Scientist: The target is an SCP2 domain-containing protein from Cercospora, possibly just one domain of it: MSLASDLPSTQIFDKIAPKLDSSESAKQQAIEDINGVHAFHLTGDGGGEWFVDVKESGQVGRGEWFVDVKESGQVGRGEVPKGKKADVTMTLAAEDFQKVVDDKNAIMQLFFGGKLKVTGNQMLMTKVDKVFALGK

The starting design is a 66-residue minibinder: SEAEEELRAKLEELRRMLRLYMLMRRELMKEGNNGEDKEELRRIMRRVRRQIRRLAREIRRIARRL

Structure prediction before any mutation:
């Protein structure tokens, strides 16, 4: 039973939002580089759910109108906010998450070995190192 | 058997590698990708291709034991 995440690796999520809030150019660059909503489901002790939304939002267009205009650059703990949808959900043990934060090649190895479950847009899995770079 | 279980696990690993490789190849062929993004993707694809070859050899070694 996990109470709350205090793992050093999950502290990376706490650092992303301030980075994006402090720099509009950094936020725009992250949207250009990543353009996606990543959800992270960490199992076991120290686990929990986080999301990182660096997808362009507040769209104006035909047949796509439906939601309030919201700025991208949101990072949060818990499920993706109502009205938004994760483009990719990455599920892995919290202990394995520690391996991937500092080593971009570890993501692929966990996926190939079946320890990382990826649902949704698997191409966005290849962008996770850029997501983590936001909190470094 | 232990060898059969090992073979099955490695075949599933190979399938995941091949699927991701094919997705990356399709992304590489899309118009509109900038050159830096394409070069990064090619670099990743080369690493995955080398891993596929290594894993295929390992699978053959295990299969010969059966």
């Amino acid at each position: 039973m996990s109470l709350a995440s205090d793992l050093p690796s999950t502290q990376i999520f706490d650092k992303i939002a301030p980075k994006l809030d402090s720099s509009e150019s950094a936020k725009q660059q992250a949207i250009e580089d990543i353009n996606g909503v990543h959800a992270f489901h960490l199992t076991g002790d120290g686990g929990g759910e986080w999301f990182v939304d660096v997808k362009e939002s507040g769209q104006v267009g035909r047949g796509e109108w439906f939601v309030d205009v919201k700025e991208s650059g949101q990072v949060g703990r818990g499920e993706v906010p109502k009205g938004k949808k994760a483009d990719v959900t990455m599920t892995l043990a919290a202990e394995d998450f520690q391996k991937v934060v500092d080593d971009k090649n570890a993501i692929m190895q966990l996926f190939f070995g079946g320890k990382l479950k990826v649902t949704g847009n698997q191409m966005l899995m290849t962008k996770v190192d850029k997501v983590f770079a936001l909190g470094k | 058997s232990e060898a059969e279980e090992e073979l099955r696990a490695k075949l599933e690993e190979l399938r995941r590698m091949l699927r991701l490789y094919m997705l990356m190849r399709r992304e590489l062929m899309k118009e509109g990708n900038n050159g830096e993004d394409k070069e990064e993707l090619r670099r990743i694809m080369r690493r995955v291709r080398r891993q596929i070859r290594r894993l295929a050899r390992e699978i053959r070694r295990i299969a010969r034991r059966l």

Where do they meet?

Colleague: The binder's two helices lie against a mostly helical patch that includes the target's Met108, Phe111, Phe112, Met123 and Met125, with Asp129 and Lys130 nearby. All structures and outcomes here are model predictions, and experiments might show otherwise. Each trial is compared with the reference, the best design so far.

Scientist: What happens in the first trial, Met17Gln with Arg25Lys?

Colleague: The modelled interface deteriorates sharply. In the binder's first helix, Met17 rests against the target's Phe112, while Arg25 has no steady partner. Losing a greasy contact might matter, but the variant has no reliable placement to inspect.

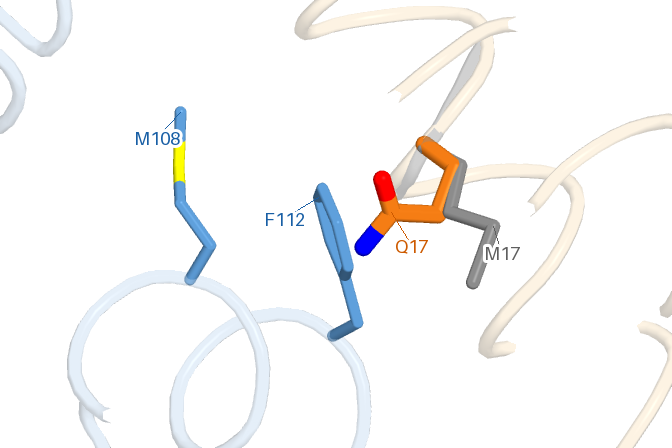
Met17Gln overlaid on the earlier pose near Met108 and Phe112, with the old side chain gray, the new one orange and target residues blue. Only one of the repeated predictions is pictured each time, with dashes for its possible hydrogen bonds; the text counts only contacts that most of the models share.

Scientist: And Glu13Val, Leu20Ile and Arg47Gln?

Colleague: That design is predicted to bind far more weakly, with no dependable pose. Glu13 touches the target's Phe112, and Leu20 nestles among Met108, Phe111, Phe112 and Met125. Arg47, on the binder's second helix, hydrogen-bonds to the target's Asn105. Any of these contacts could suffer.

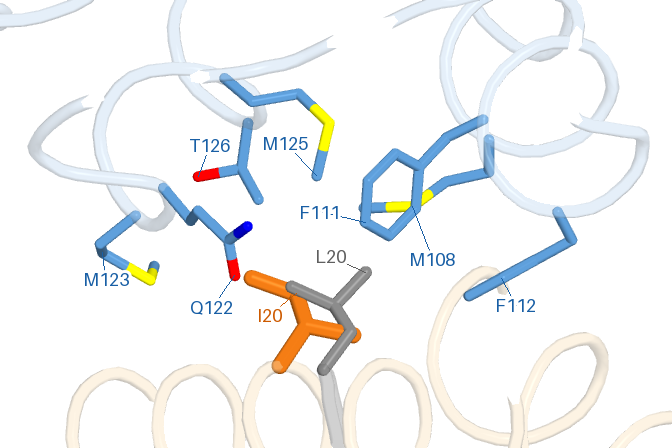
Leu20Ile amid the target's Met108, Phe111, Phe112 and Met125.

Scientist: How about Met17Gln with Arg43Glu?

Colleague: The modelled interface deteriorates badly, and the binder finds no settled position. The swap at 43 reverses a charge that has no steady target contact. The shared swap beside the target's Phe112 is a suspect, but it hasn't been tested alone.

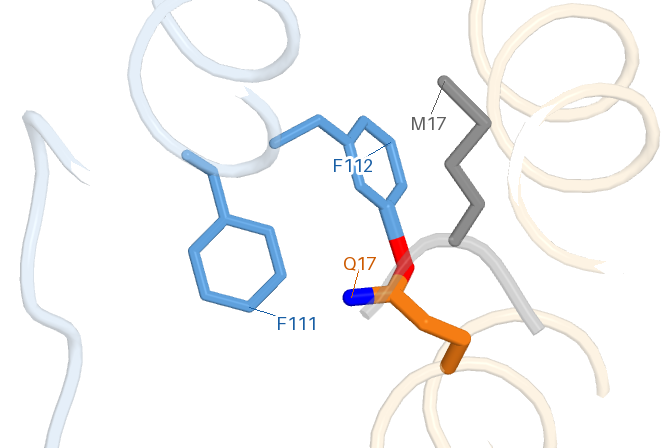
Met17Gln near the target's Phe111 and Phe112.

Scientist: What do Glu13Gln, Leu20Val and Leu23Val do?

Colleague: Predicted binding is much weaker, and the pose is uncertain. Valine is shorter than leucine, so it may fall short of the hydrophobic patch around Leu20 and of the target's Gln122, which Leu23 touches. The charge lost at 13, beside Phe112, could also contribute.

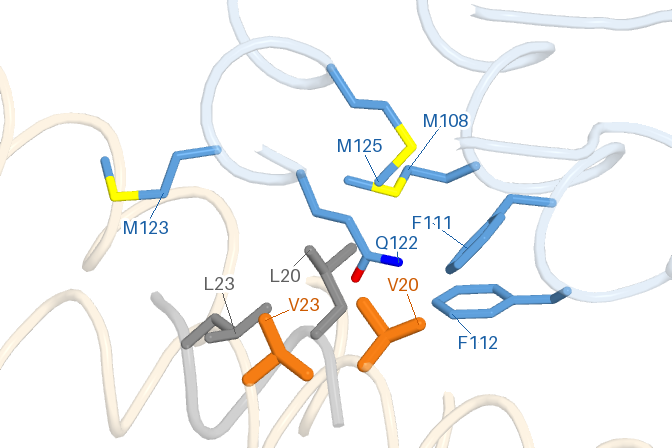
Leu20Val and Leu23Val facing the target's Met108, Phe112, Gln122 and Met125.

Scientist: And Met17Gln with Arg47Lys?

Colleague: Again the modelled interface deteriorates severely. Lysine keeps the positive charge, though with less reach than arginine. Without a trustworthy pose, I can't tell what becomes of the contacts with the target's Asn105 and Phe112.

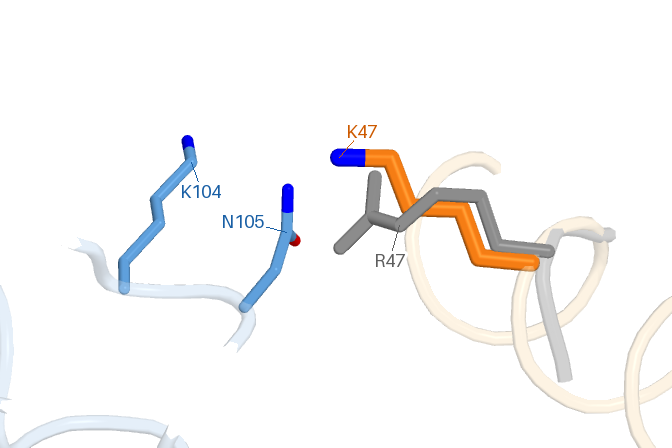
Arg47Lys overlaid on the earlier pose beside the target's Lys104 and Asn105.

Scientist: What comes of Arg16Gly, Met17Ile and Leu41Lys?

Colleague: The design is expected to bind far more weakly and has no clear pose. Arg16 lies against the target's Phe111 and Phe112 and hydrogen-bonds to their backbone. Glycine removes that side chain and tends to loosen helices. The other swaps reshape a Phe112 contact and add charge where Leu41 grazes the target's Met123, so the cause stays open.

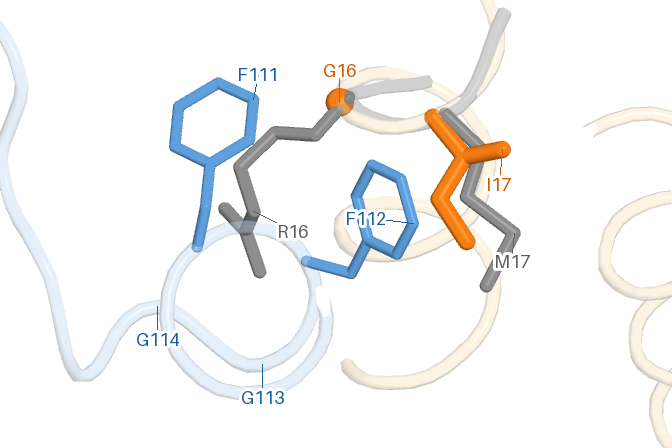
Arg16Gly and Met17Ile overlaid on the earlier pose near the target's Phe111 and Phe112.

Scientist: How do Met29Arg, Arg47Lys and Gln51Met fare?

Colleague: The modelled interface is about as good as before, so the starting design remains the reference. Lys47 keeps the hydrogen bond to the target's Asn105. Position 51 trades a hydrogen bond with Gln109 for contact with Phe112, perhaps an even exchange. Neither residue at 29 engages the target steadily.

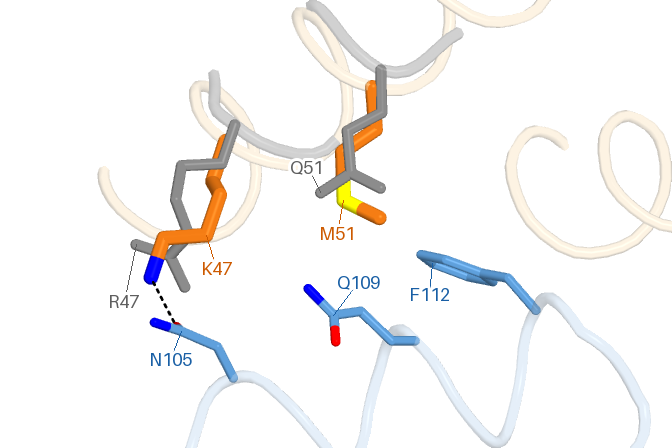
Arg47Lys and Gln51Met with the target's Asn105, Gln109 and Phe112.

Scientist: And Met17Gln with Leu55Thr?

Colleague: The modelled interface improves, and this becomes the reference. Gln17 lies against the target's Phe112 as methionine did, so glutamine can be accommodated here despite the earlier losses. Position 55, on the second helix, has no steady target contact either way, and Gln51 loses its hydrogen bond to Gln109. The contacts don't explain the gain.

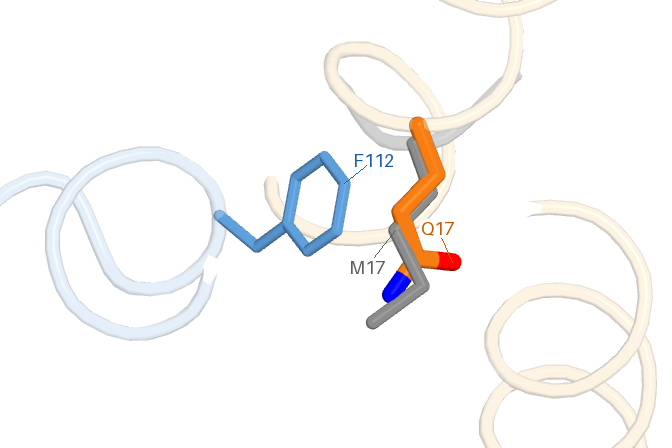
Met17Gln beside the target's Phe112.

Scientist: What about Leu20Phe, Glu27His and Glu36Lys?

Colleague: This design is predicted to bind more tightly, and all three swaps carry into the new reference. Phe20 keeps leucine's contacts with the target's Met108, Phe112 and Met125 and also reaches Phe111, Gln122 and Thr126. His27 meets Met123 as glutamate did, and Lys36 just brushes the target's Asp33.

Elsewhere, the binder's Leu23 and Leu41 settle against Met123 and Ile44 against Thr126, while Arg16 no longer leans on Phe111. A broad ring filling the hydrophobic patch is a plausible reason, but no swap is isolated.

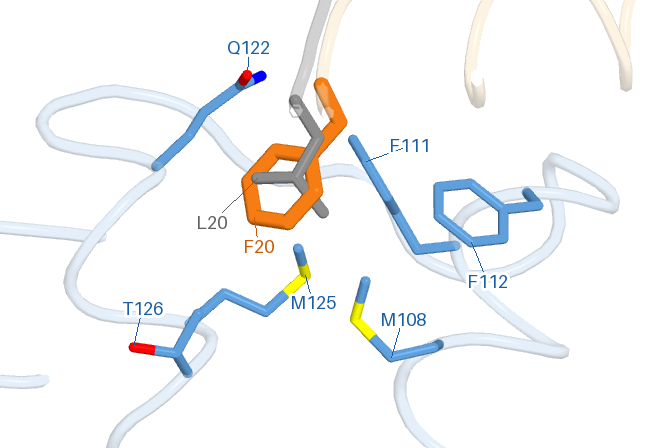
Leu20Phe among the target's Met108, Phe111, Phe112, Gln122, Met125 and Thr126.

Scientist: What follows from His27Asp and Gln51Met?

Colleague: The modelled interface deteriorates greatly, leaving no credible pose. Gln51 now touches the target's Phe112, and methionine there was tolerated earlier, so I suspect Asp27. Being short and charged, it may cover the target's Met123 less well than histidine or the longer glutamate.

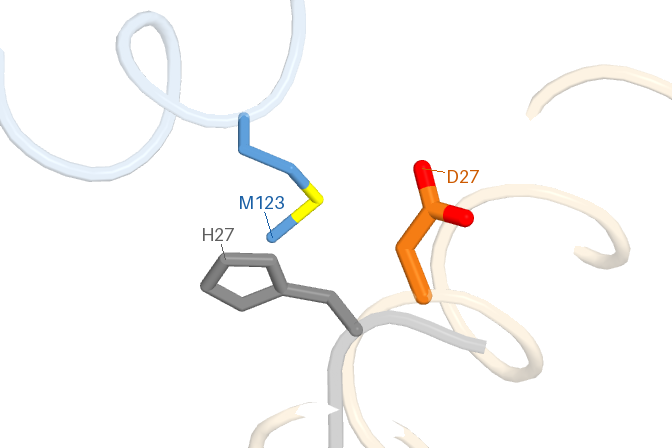
His27Asp overlaid on the earlier pose next to the target's Met123.

Scientist: And Arg16Ile with Glu40His?

Colleague: Predicted binding is far weaker. Ile16 touches the target's Phe111 and Phe112 but lacks arginine's hydrogen bond to the Phe112 backbone. His40 hydrogen-bonds to the target's Thr126 and rests against it and Lys127. It escapes the like charge of Asp129 but gives up the salt bridge to Lys130. The lost polar interactions may outweigh the new contacts.

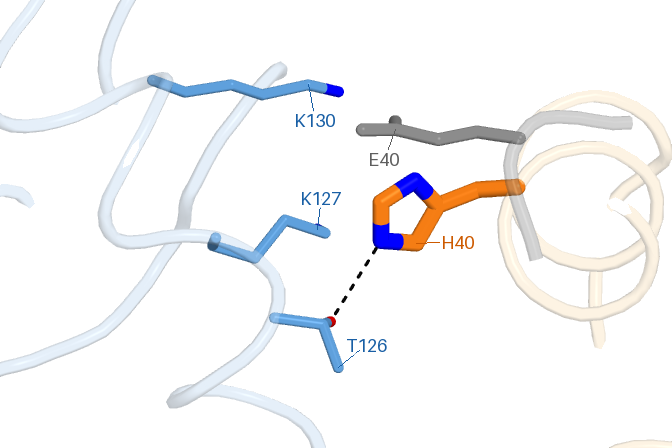
Glu40His with the target's Thr126, Lys127 and Lys130.

Scientist: How do Met24Ala and Leu41Asn turn out?

Colleague: The modelled interface deteriorates steeply, and the binder's placement becomes doubtful. Met24 and Leu41 meet the target's Met123 from different helices. A tiny alanine and a polar asparagine would probably strip away much of that hydrophobic cover.

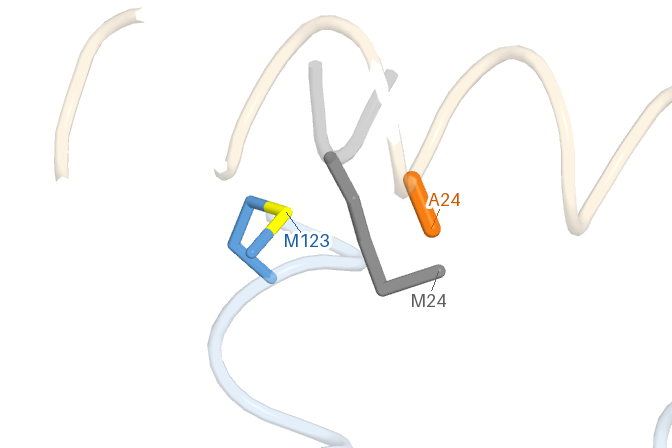
Met24Ala overlaid on the earlier pose beside the target's Met123.

Scientist: What about Glu6Met with Gln51Met?

Colleague: Predicted binding is essentially unchanged, so the reference stays. Met51 extends the contact with the target's Phe112 to Met108 and Gln109, and the binder's Arg47 hydrogen-bonds to Asn105. Position 6 has no steady partner before or after. The added contacts bring no evident gain.

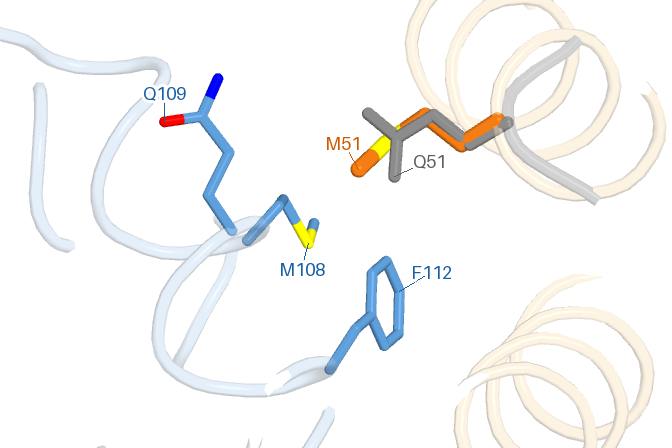
Gln51Met against the target's Met108, Gln109 and Phe112.

Scientist: And Met24Leu with Gln51Met?

Colleague: The modelled interface holds level, and neither swap is kept. Leu24 still meets the target's Met123, and Met51 again spans Met108, Gln109 and Phe112. The binder's Arg47 bonds to Asn105 and joins Val48 against Met108, while Glu40 is no longer close to Asp129. However, Phe20 loses Met108 and Leu41 loses Met123, so gains and losses may cancel.

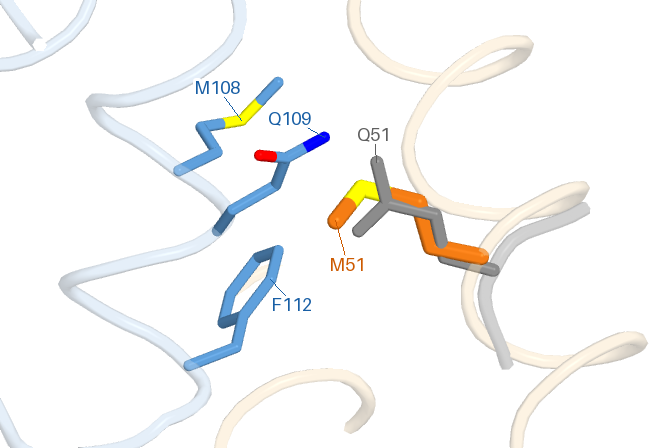
Gln51Met alongside the target's Met108, Gln109 and Phe112.

Scientist: What do Arg16Tyr, Phe20Tyr and Ile44Leu give?

Colleague: A design expected to bind much more weakly, with no convincing pose. Tyr16 may be unable to reproduce arginine's bond to the target's Phe112 backbone, Tyr20 could bury a hydroxyl in a largely greasy patch, and Leu44 changes the shape facing Thr126. These effects can't be separated.

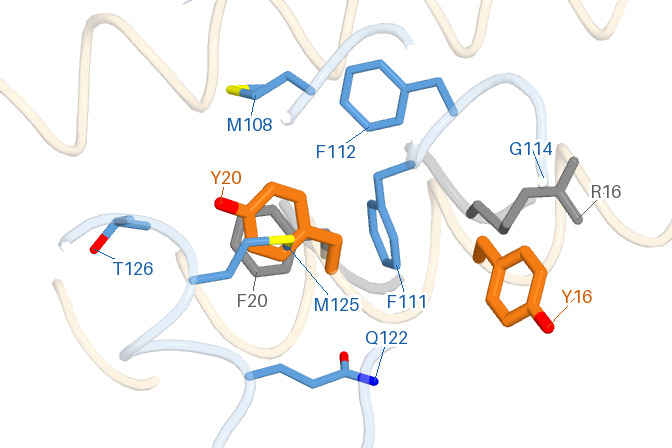
Phe20Tyr and Arg16Tyr near the target's Met108, Phe111, Phe112 and Met125.

Scientist: And Leu23Tyr, Met24Leu and Gln51Ile?

Colleague: Predicted binding barely changes, so the reference stands. Where Leu23 touches the target's Met123, Tyr23 lies against both Gln122 and Met123 and hydrogen-bonds to their backbone. Leu24 keeps Met123, Ile51 keeps Phe112, and Arg47 bonds to Asn105. Possibly offsetting this, the binder's Glu13 loses Phe112, and Phe20 loses Gln122 and Thr126.

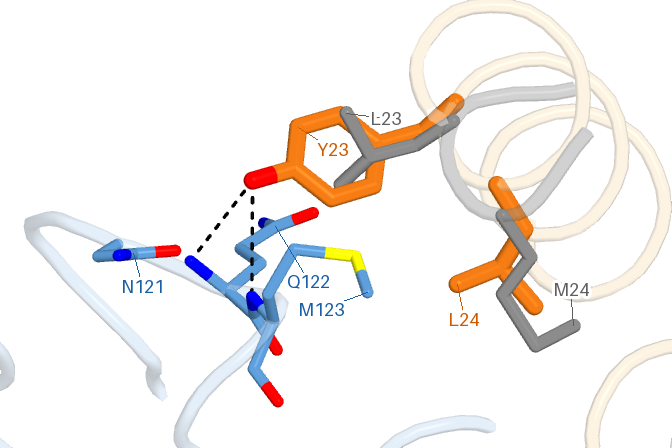
Leu23Tyr and Met24Leu beside the target's Gln122 and Met123.

Scientist: Which design is best overall?

Colleague: The one from the ninth trial, carrying Met17Gln, Leu20Phe, Glu27His, Glu36Lys and Leu55Thr. Its interface is confidently modelled, and it is predicted to bind more tightly than the starting design.

Its sequence is: SEAEEELRAKLEELRRQLRFYMLMRRHLMKEGNNGKDKEELRRIMRRVRRQIRRTAREIRRIARRL

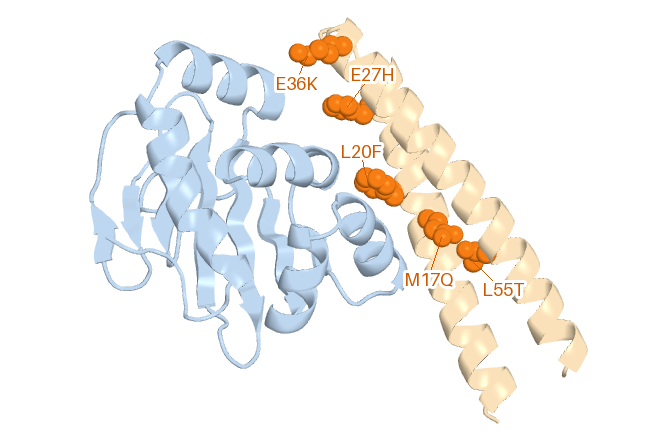
The final complex, with the target pale blue, the binder pale orange and the side chains that differ from the start as orange spheres.

Scientist: So what does this target want from a binder?

Colleague: The predictions favor a large hydrophobic side chain at binder position 20, with phenylalanine spanning the target's patch from Met108 and Phe112 to Met125 and Thr126. The binder's Glu13, Arg16, Gln17, Val48 and Gln51 surround Phe112, with Arg16 also bonding to its backbone. Leu23, Met24, His27 and Leu41 cover the target's Met123, and Ile44 meets Thr126. The binder's acidic Asp37 and Glu40 pair with the target's Lys127 and Lys130.

Leucine at 24, tyrosine at 23 and methionine or isoleucine at 51 appear tolerated, without clear benefit. The predictions disfavor designs that replace Arg16, put valine, isoleucine or tyrosine at 20, lose the Glu40 salt bridge, or place short side chains like alanine, asparagine or aspartate around Met123. Every swap came with others, so these preferences remain inferences.